# Mutating a nanobody against PhoB

How can a small binder grip a surface that mixes greasy helical side chains, an exposed strand edge and charged loops? It has to fit the hydrophobic patch while supplying hydrogen-bond partners for the polar groups it covers. Here the binder is a nanobody (VHH), and the target is the phosphate regulon transcriptional regulator PhoB from Gammaproteobacteria, possibly just one domain of it. All structures and effects below are computed predictions, with no binding measurements behind them.

Target sequence: MILALHRVMTGDNPLDMGPTEFKLLHFFMTHPERVYSREQLLNHVWGTNVYVEDRTVDVHIRRLRKALEHSGHDRMVQTVRGTGYRFSTRF

Starting nanobody: EVQLVESGGGVVQPGGSLRLSCVASRITYRKKAYAWYRQTPGNQRDWLATILGHFLTLYADSVKGRFTVSRDNAKNTVYLQMNSLRPEDTALYYCRDGSKDYWGQGTLVTVSS

Co-folded model of the target and the binder:
């Protein structure tokens, strides 16, 4: 059996996160530098026909930032006030 | 225009290993995401792994611990190291530019005794 198996790695260090944070991170990594509203993120990550408040997005953004905090990669998840969120590697 | 060329596919026995390569025709962005997918006949492409720059990698549950994605910027190449191969890993393997809908032509991996 292969030693401890992790879905998310930063360099050689594993990161733990929930399934929603994983989907959100993957969406962001594949759609960088664009600003997404809470509604757009709900549609892309939770899917259409999901009855979830926009504020649920904020909860999962916070959890995603927490998961990335120790590696310093939380800085890539940016709030754009009044608009939504953006994933950026250009800082 | 970015072109992606996959290589390294072949025939291997169960339990074996292969390393696939994906060469970009030119560097467009150092911190760009690249992804590996695979496809069997009659099915949609399945996502396997994504790498952002040198520092952030994500894996599908089906391949975590067996497959490793890495990148060599000097060679404009993304690698997929596949270990502990199984017959169900038989597929056409593609790399993808994560920020655009560009695909390579694929490289065939056959896992058979």
């Amino acid at each position: 059996m292969i030693l401890a198996l992790h879905r998310v790695m930063t360099g050689d260090n594993p990161l733990d996160m929930g399934p929603t944070e994983f989907k959100l991170l993957h969406f962001f990594m594949t759609h960088p530098e664009r600003v997404y509203s809470r509604e757009q993120l709900l549609n892309h990550v939770w899917g259409t026909n999901v009855y979830v408040e926009d504020r649920t997005v904020d909860v999962h953004i916070r959890r995603l930032r927490k998961a990335l905090e120790h590696s310093g990669h939380d800085r890539m998840v940016q709030t754009v006030r009044g608009t939504g969120y953006r994933f950026s590697t250009r800082f | 225009e970015v072109q992606l060329v996959e290589s390294g596919g072949g025939v291997v026995q169960p339990g074996g290993s292969l390393r696939l390569s994906c060469v970009a025709s030119r560097i467009t962005y150092r911190k760009k995401a690249y992804a590996w997918y695979r496809q069997t006949p009659g099915n949609q492409r399945d996502w396997l792994a994504t790498i952002l720059g040198h520092f952030l990698t994500l894996y599908a549950d089906s391949v975590k611990g067996r497959f490793t994605v890495s990148r060599d910027n000097a060679k404009n190449t993304v690698y997929l190291q596949m270990n502990s191969l199984r017959p169900e890993d038989t597929a056409l393997y593609y790399c993808r530019d994560g920020s655009k809908d560009y695909w390579g032509q694929g490289t065939l991996v056959t896992v058979s005794s």

Numbering is sequential along each chain, without an antibody scheme, and mutations are always in the binder. Each candidate is built from, and compared with, the best design so far.

## T57I and L58D

Together, T57I and L58D are predicted to weaken binding greatly. In CDR2, binder T57 pairs its backbone with target M9, while binder L58 rests against target V8, F22, L25, H26 and M29. The candidate has no reliable bound structure. Burying a carboxylate in that largely hydrophobic patch is a plausible cause, though the mutations are not separated.

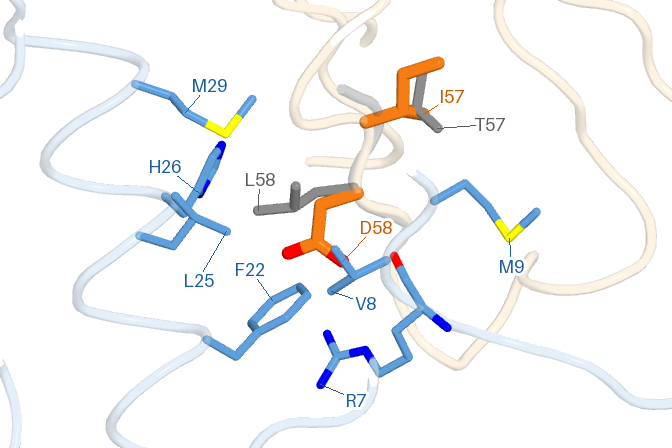
L58D and T57I, overlaid on the earlier pose near target M9, F22, L25 and M29, with old side chains gray, new ones orange and target residues blue. Each close-up shows one of several predicted models, with close polar atoms joined by dashes; the text goes by what most predictions agree on, which may be fewer bonds.

## K31L, T57M, L58I and S99V

With K31L, T57M, L58I and S99V, predicted binding is reduced. Binder L31 lacks the lysine's hydrogen bond to the target T89 backbone, I58 no longer reaches target L25, and binder T50 loses target H26. These losses may outweigh the new contacts of binder M57 with target M9 and G11, and of V99 with target P32.

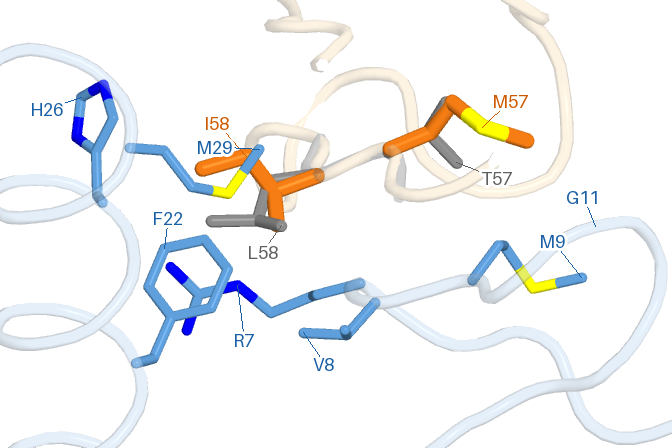
L58I and T57M beside target V8, M9, G11, F22, H26 and M29.

## T50Y

T50Y is expected to reduce affinity sharply. The CDR2 threonine touches target H26 and M29 and hydrogen-bonds to H26; tyrosine leaves H26 and bonds to the M29 backbone. Binder L56 also loses target L25, suggesting that the ring is too bulky and disturbs neighboring packing.

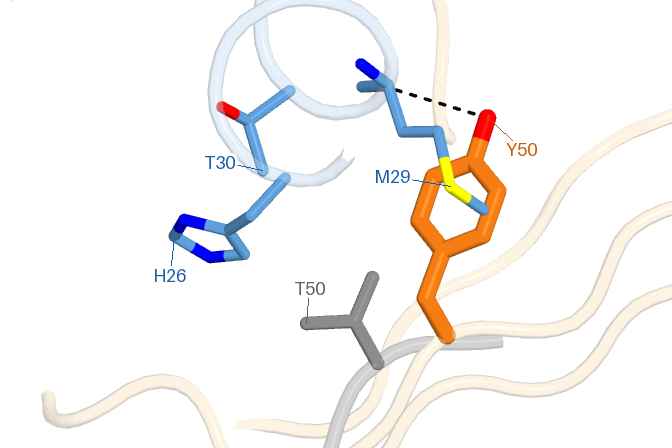
T50Y with target H26, M29 and T30.

## T57M

On its own, T57M is predicted to strengthen binding, and it is carried forward. Methionine keeps the backbone pairing with target M9 and adds side-chain contact with target M9 and G11. Covering the strand edge with a long, flexible side chain apparently outweighs some lost CDR1 contacts with target T89. It also suggests that the earlier four-mutation setback came from the other changes.

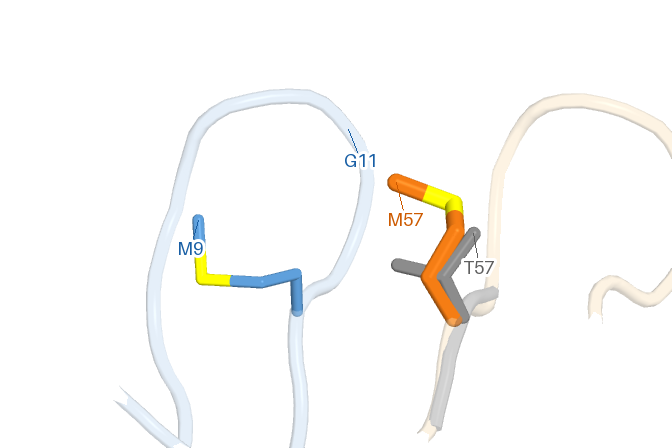
T57M next to target M9 and G11.

## I51M and L58M

The CDR2 pair I51M and L58M comes out behind in the prediction. Binder position 51 only grazes target M29 either way, and M58 meets the same target residues as leucine. A few contacts even appear elsewhere, so the contacts do not explain the decline.

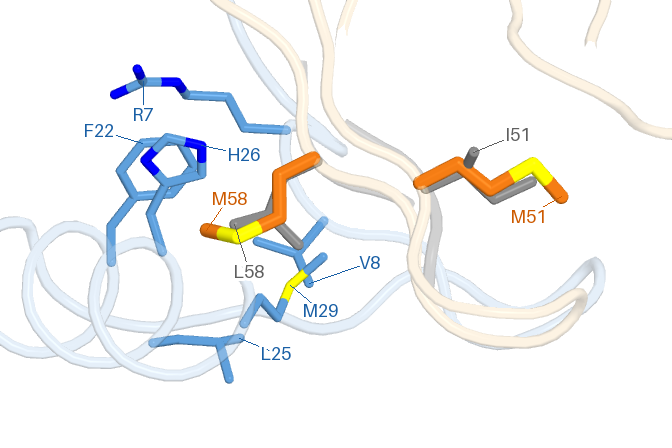
L58M and I51M near target V8, F22, L25, H26 and M29.

## K31G and L52T

Combining K31G and L52T is expected to enhance affinity, and both are kept. In CDR1, lysine had come to make only slight contact with target T89, whereas glycine hydrogen-bonds to it through the backbone. Binder Y29 also gains target E33 and R90. In CDR2, T52 keeps target T89 but gives up M29 and F87, and binder T50 loses H26. Smaller side chains may let CDR1 settle better, but neither mutation can be credited alone.

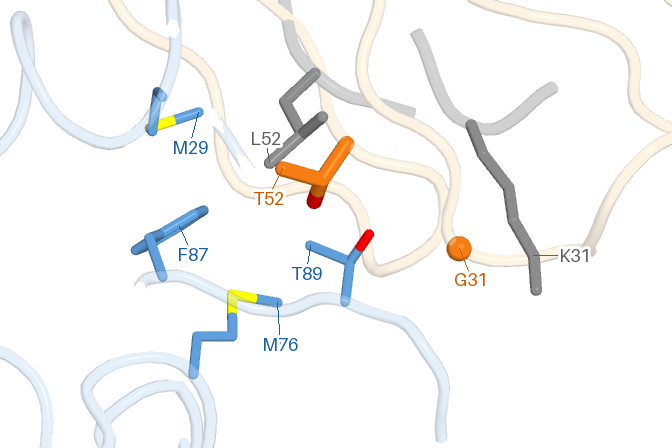
L52T and K31G with target M29, M76, F87 and T89.

## F55L

Predicted binding is essentially unchanged by F55L, so phenylalanine stays. Both residues pair their backbone with target G11, and leucine adds a little packing there. The main chain seems to do the work at this CDR2 position.

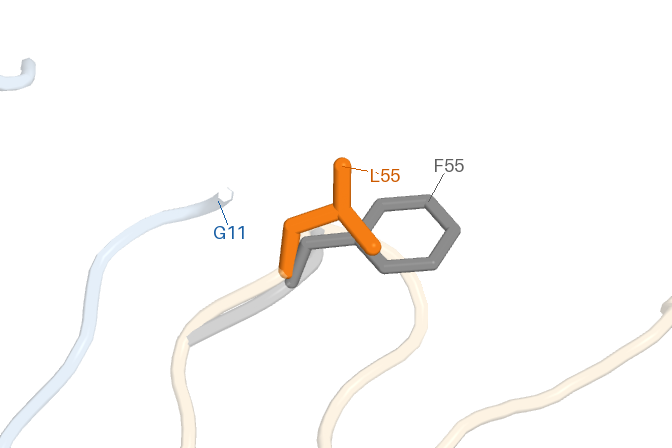
F55L beside target G11.

## R96E and G98Y

The candidate with R96E and G98Y comes out level in the prediction and is set aside. In CDR3, E96 removes a like-charge approach to target R34 but loses the arginine's hydrogen bond to the target T30 backbone. Binder Y98 exchanges a backbone bond to target R34 for contact with T30 and P32. Gains and losses may cancel.

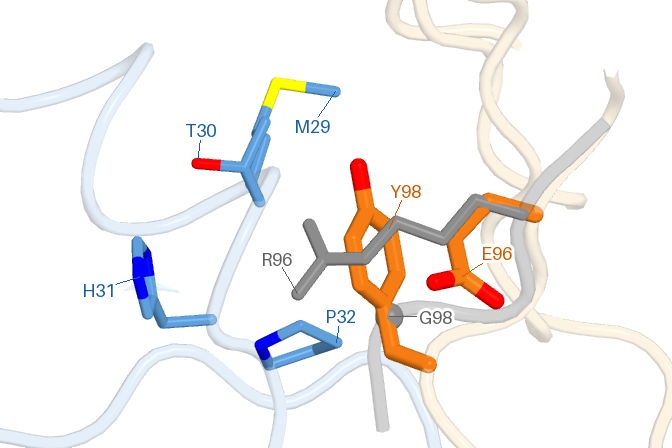
G98Y and R96E near target M29, T30, H31 and P32.

## Y29P and D101Y

Y29P with D101Y is predicted to impair binding. In CDR1, binder Y29 hydrogen-bonds to target E33 and lies against T89 and R90, while proline holds no lasting contact. Binder H54 also loses a bond to the target F91 backbone. In CDR3, Y101 turns a marginal contact with target R34 into packing and a hydrogen bond, apparently too little to compensate.

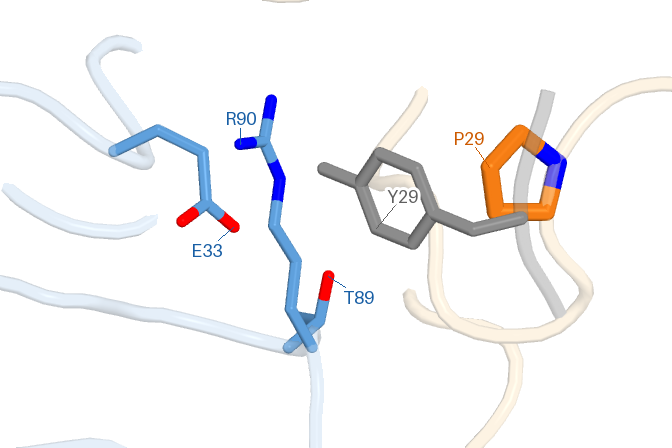
Y29P with target E33, T89 and R90.

## G31T, A33V, G98N and S99T

Predicted binding is improved by G31T, A33V, G98N and S99T, and all four are carried forward. Binder T31 retains the backbone bond to target T89 and adds contact with R90, while V33 firms up a faint contact with target P32. Binder N98 trades its bond to target R34 for one to the M29 backbone and lies against T30 and P32. Binder T99 largely lets go of target E33, and Y29 loses E33 and R90. Closer fitting around target P32 may explain the gain, which belongs to the set as a whole.

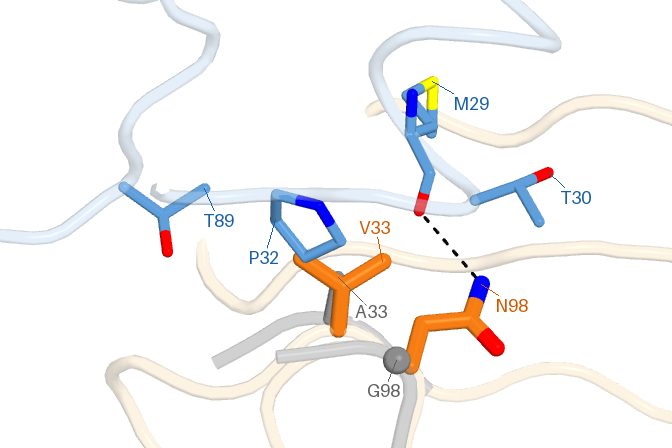
G98N and A33V beside target M29, T30, P32 and T89.

## T50V, L56T, L58W and T99V

The set T50V, L56T, L58W and T99V falls far behind in the prediction. No dependable complex emerges. Binder L56 had contacted target L25, M29, L68 and H73, with L58 covering the adjoining helix face. Shrinking one leucine and enlarging the other probably spoils the fit, although the other two mutations may contribute.

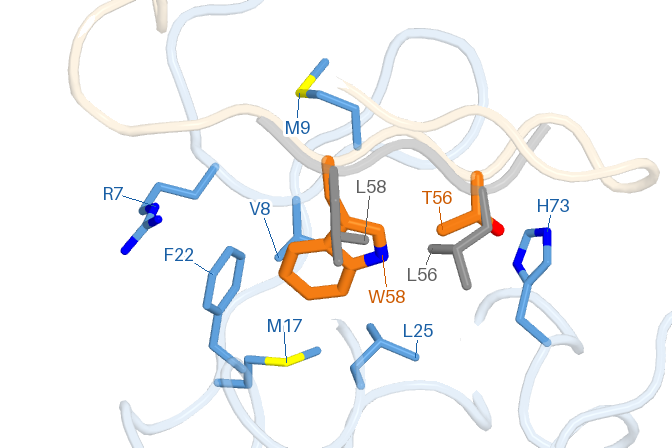
L58W and L56T, overlaid on the earlier pose near target V8, M17, F22, L25 and H73.

## M57I

M57I makes no appreciable difference to predicted binding, and methionine remains. Isoleucine preserves the backbone pairing and packing with target M9, losing only G11. Its tolerance here points further toward L58D as the problem in the first candidate.

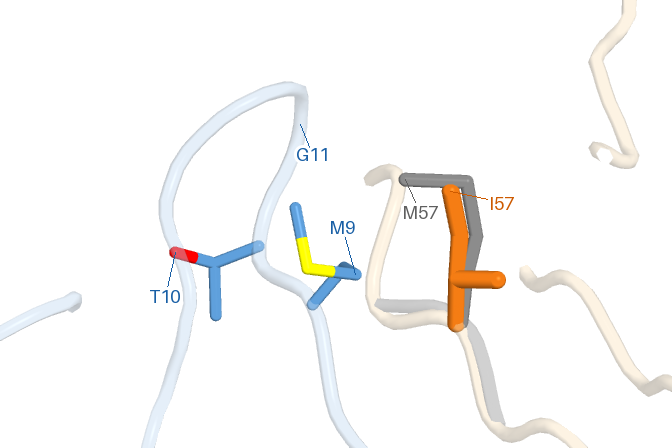
M57I alongside target M9, T10 and G11.

## T50Y, H54I, M57Y and N98F

A large drop in affinity is expected from T50Y, H54I, M57Y and N98F. Binder Y50 shifts from target M29 to H26 and T30. In CDR2, I54 loses the histidine's bond to the target T89 backbone and its contact with F91, while Y57 keeps the methionine's contacts. Binder F98 loses the bond to target M29, and framework W47 leaves target F22. T50Y is a likely contributor, given its result alone.

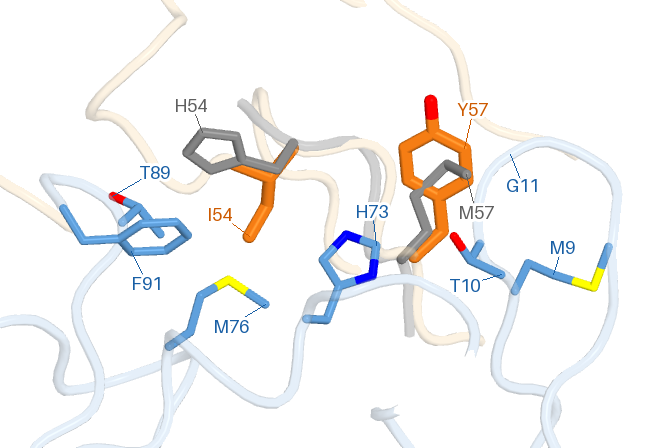
H54I and M57Y with target M9, G11, H73, M76, T89 and F91.

## F55L and L56Y

F55L plus L56Y is predicted to impair binding severely, and the model cannot place the binder with confidence. Since F55L was neutral in an earlier background, L56Y is the likelier cause. A large, hydroxyl-tipped ring may not fit where leucine sits among target L25, M29 and L68.

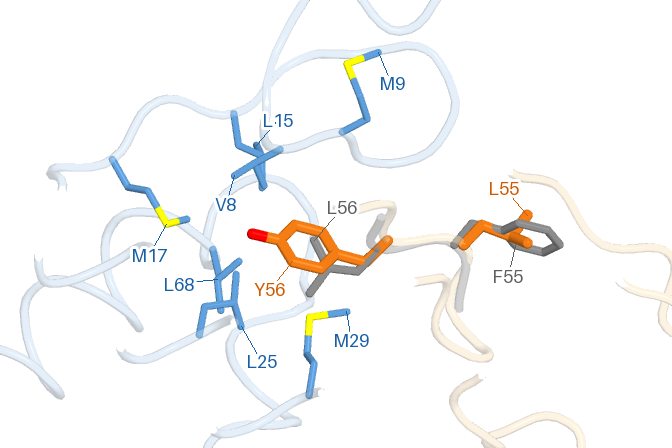
L56Y and F55L, overlaid on the earlier pose near target L15, M17, L25, M29 and L68.

## T31N, H54S, L58Q and R96Y

Under T31N, H54S, L58Q and R96Y, predicted binding is greatly reduced. The binding mode becomes uncertain. The replaced residues had engaged target T89, M76, the F22 patch and T30, respectively. A polar glutamine probably suits that patch poorly, but the loss cannot be assigned to one mutation.

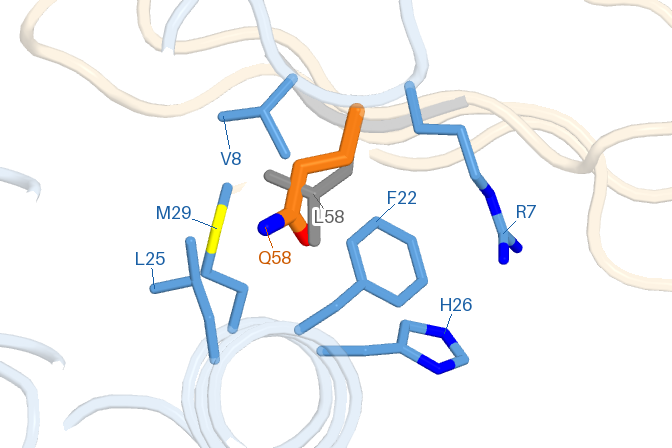
L58Q, overlaid on the earlier pose among target V8, F22, L25, H26 and M29.

## T31L, F55I, T99V and D101G

T31L, F55I, T99V and D101G leave predicted binding about where it was and are not kept. Binder L31 loses target T89 and R90, perhaps offset by V99 settling against target P32 and E33 and by binder L56 reaching target M76. Binder I55 maintains the backbone pairing with target G11, and position 101 has no persistent contact either way.

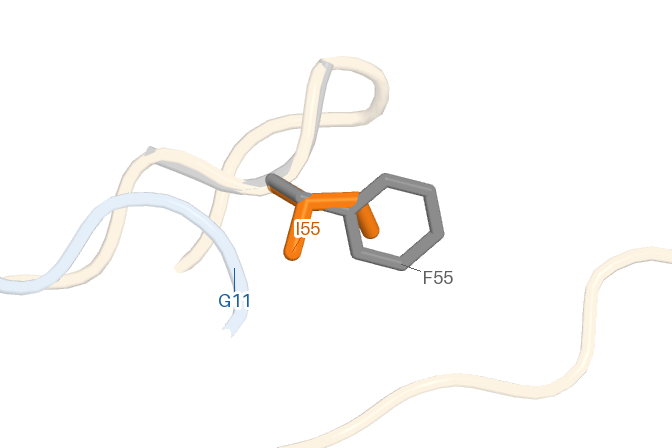
F55I next to target G11.

## The resulting design

The best design overall carries K31T, A33V, L52T, T57M, G98N and S99T. It comes out far ahead of the starting nanobody in the prediction, with a confidently modelled interface.

Final sequence: EVQLVESGGGVVQPGGSLRLSCVASRITYRTKVYAWYRQTPGNQRDWLATITGHFLMLYADSVKGRFTVSRDNAKNTVYLQMNSLRPEDTALYYCRDNTKDYWGQGTLVTVSS

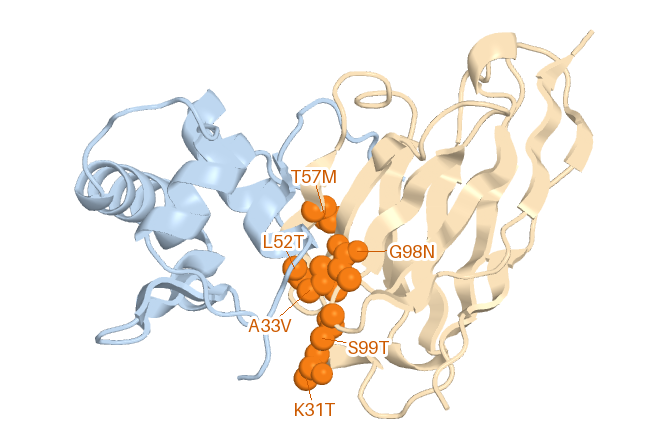
The final complex, with the target pale blue, the binder pale orange and side chains that differ from the start as orange spheres.

## What this target wants

The predictions favor an interface centered on CDR2. Binder positions 55, 57 and 59 pair their backbones with target G11, M9 and R7. Position 55 tolerates phenylalanine, leucine or isoleucine, while 57 does best with methionine or isoleucine. Leucines at binder 56 and 58 cover the hydrophobic patch around target L25 and M29, and every candidate replacing either fares worse, though always with accompanying mutations.

Around this core, the modelled binder uses framework W47 against target F22 and H26, D61 in a salt bridge with target R7, and H54 against target M76, T89 and F91. The favored rim has compact side chains at binder 31, 33 and 52, and asparagine at 98 bonding to the target backbone. The predictions argue against tyrosine at binder 50 and, less directly, against polar, charged or bulky aromatic replacements at 56 and 58.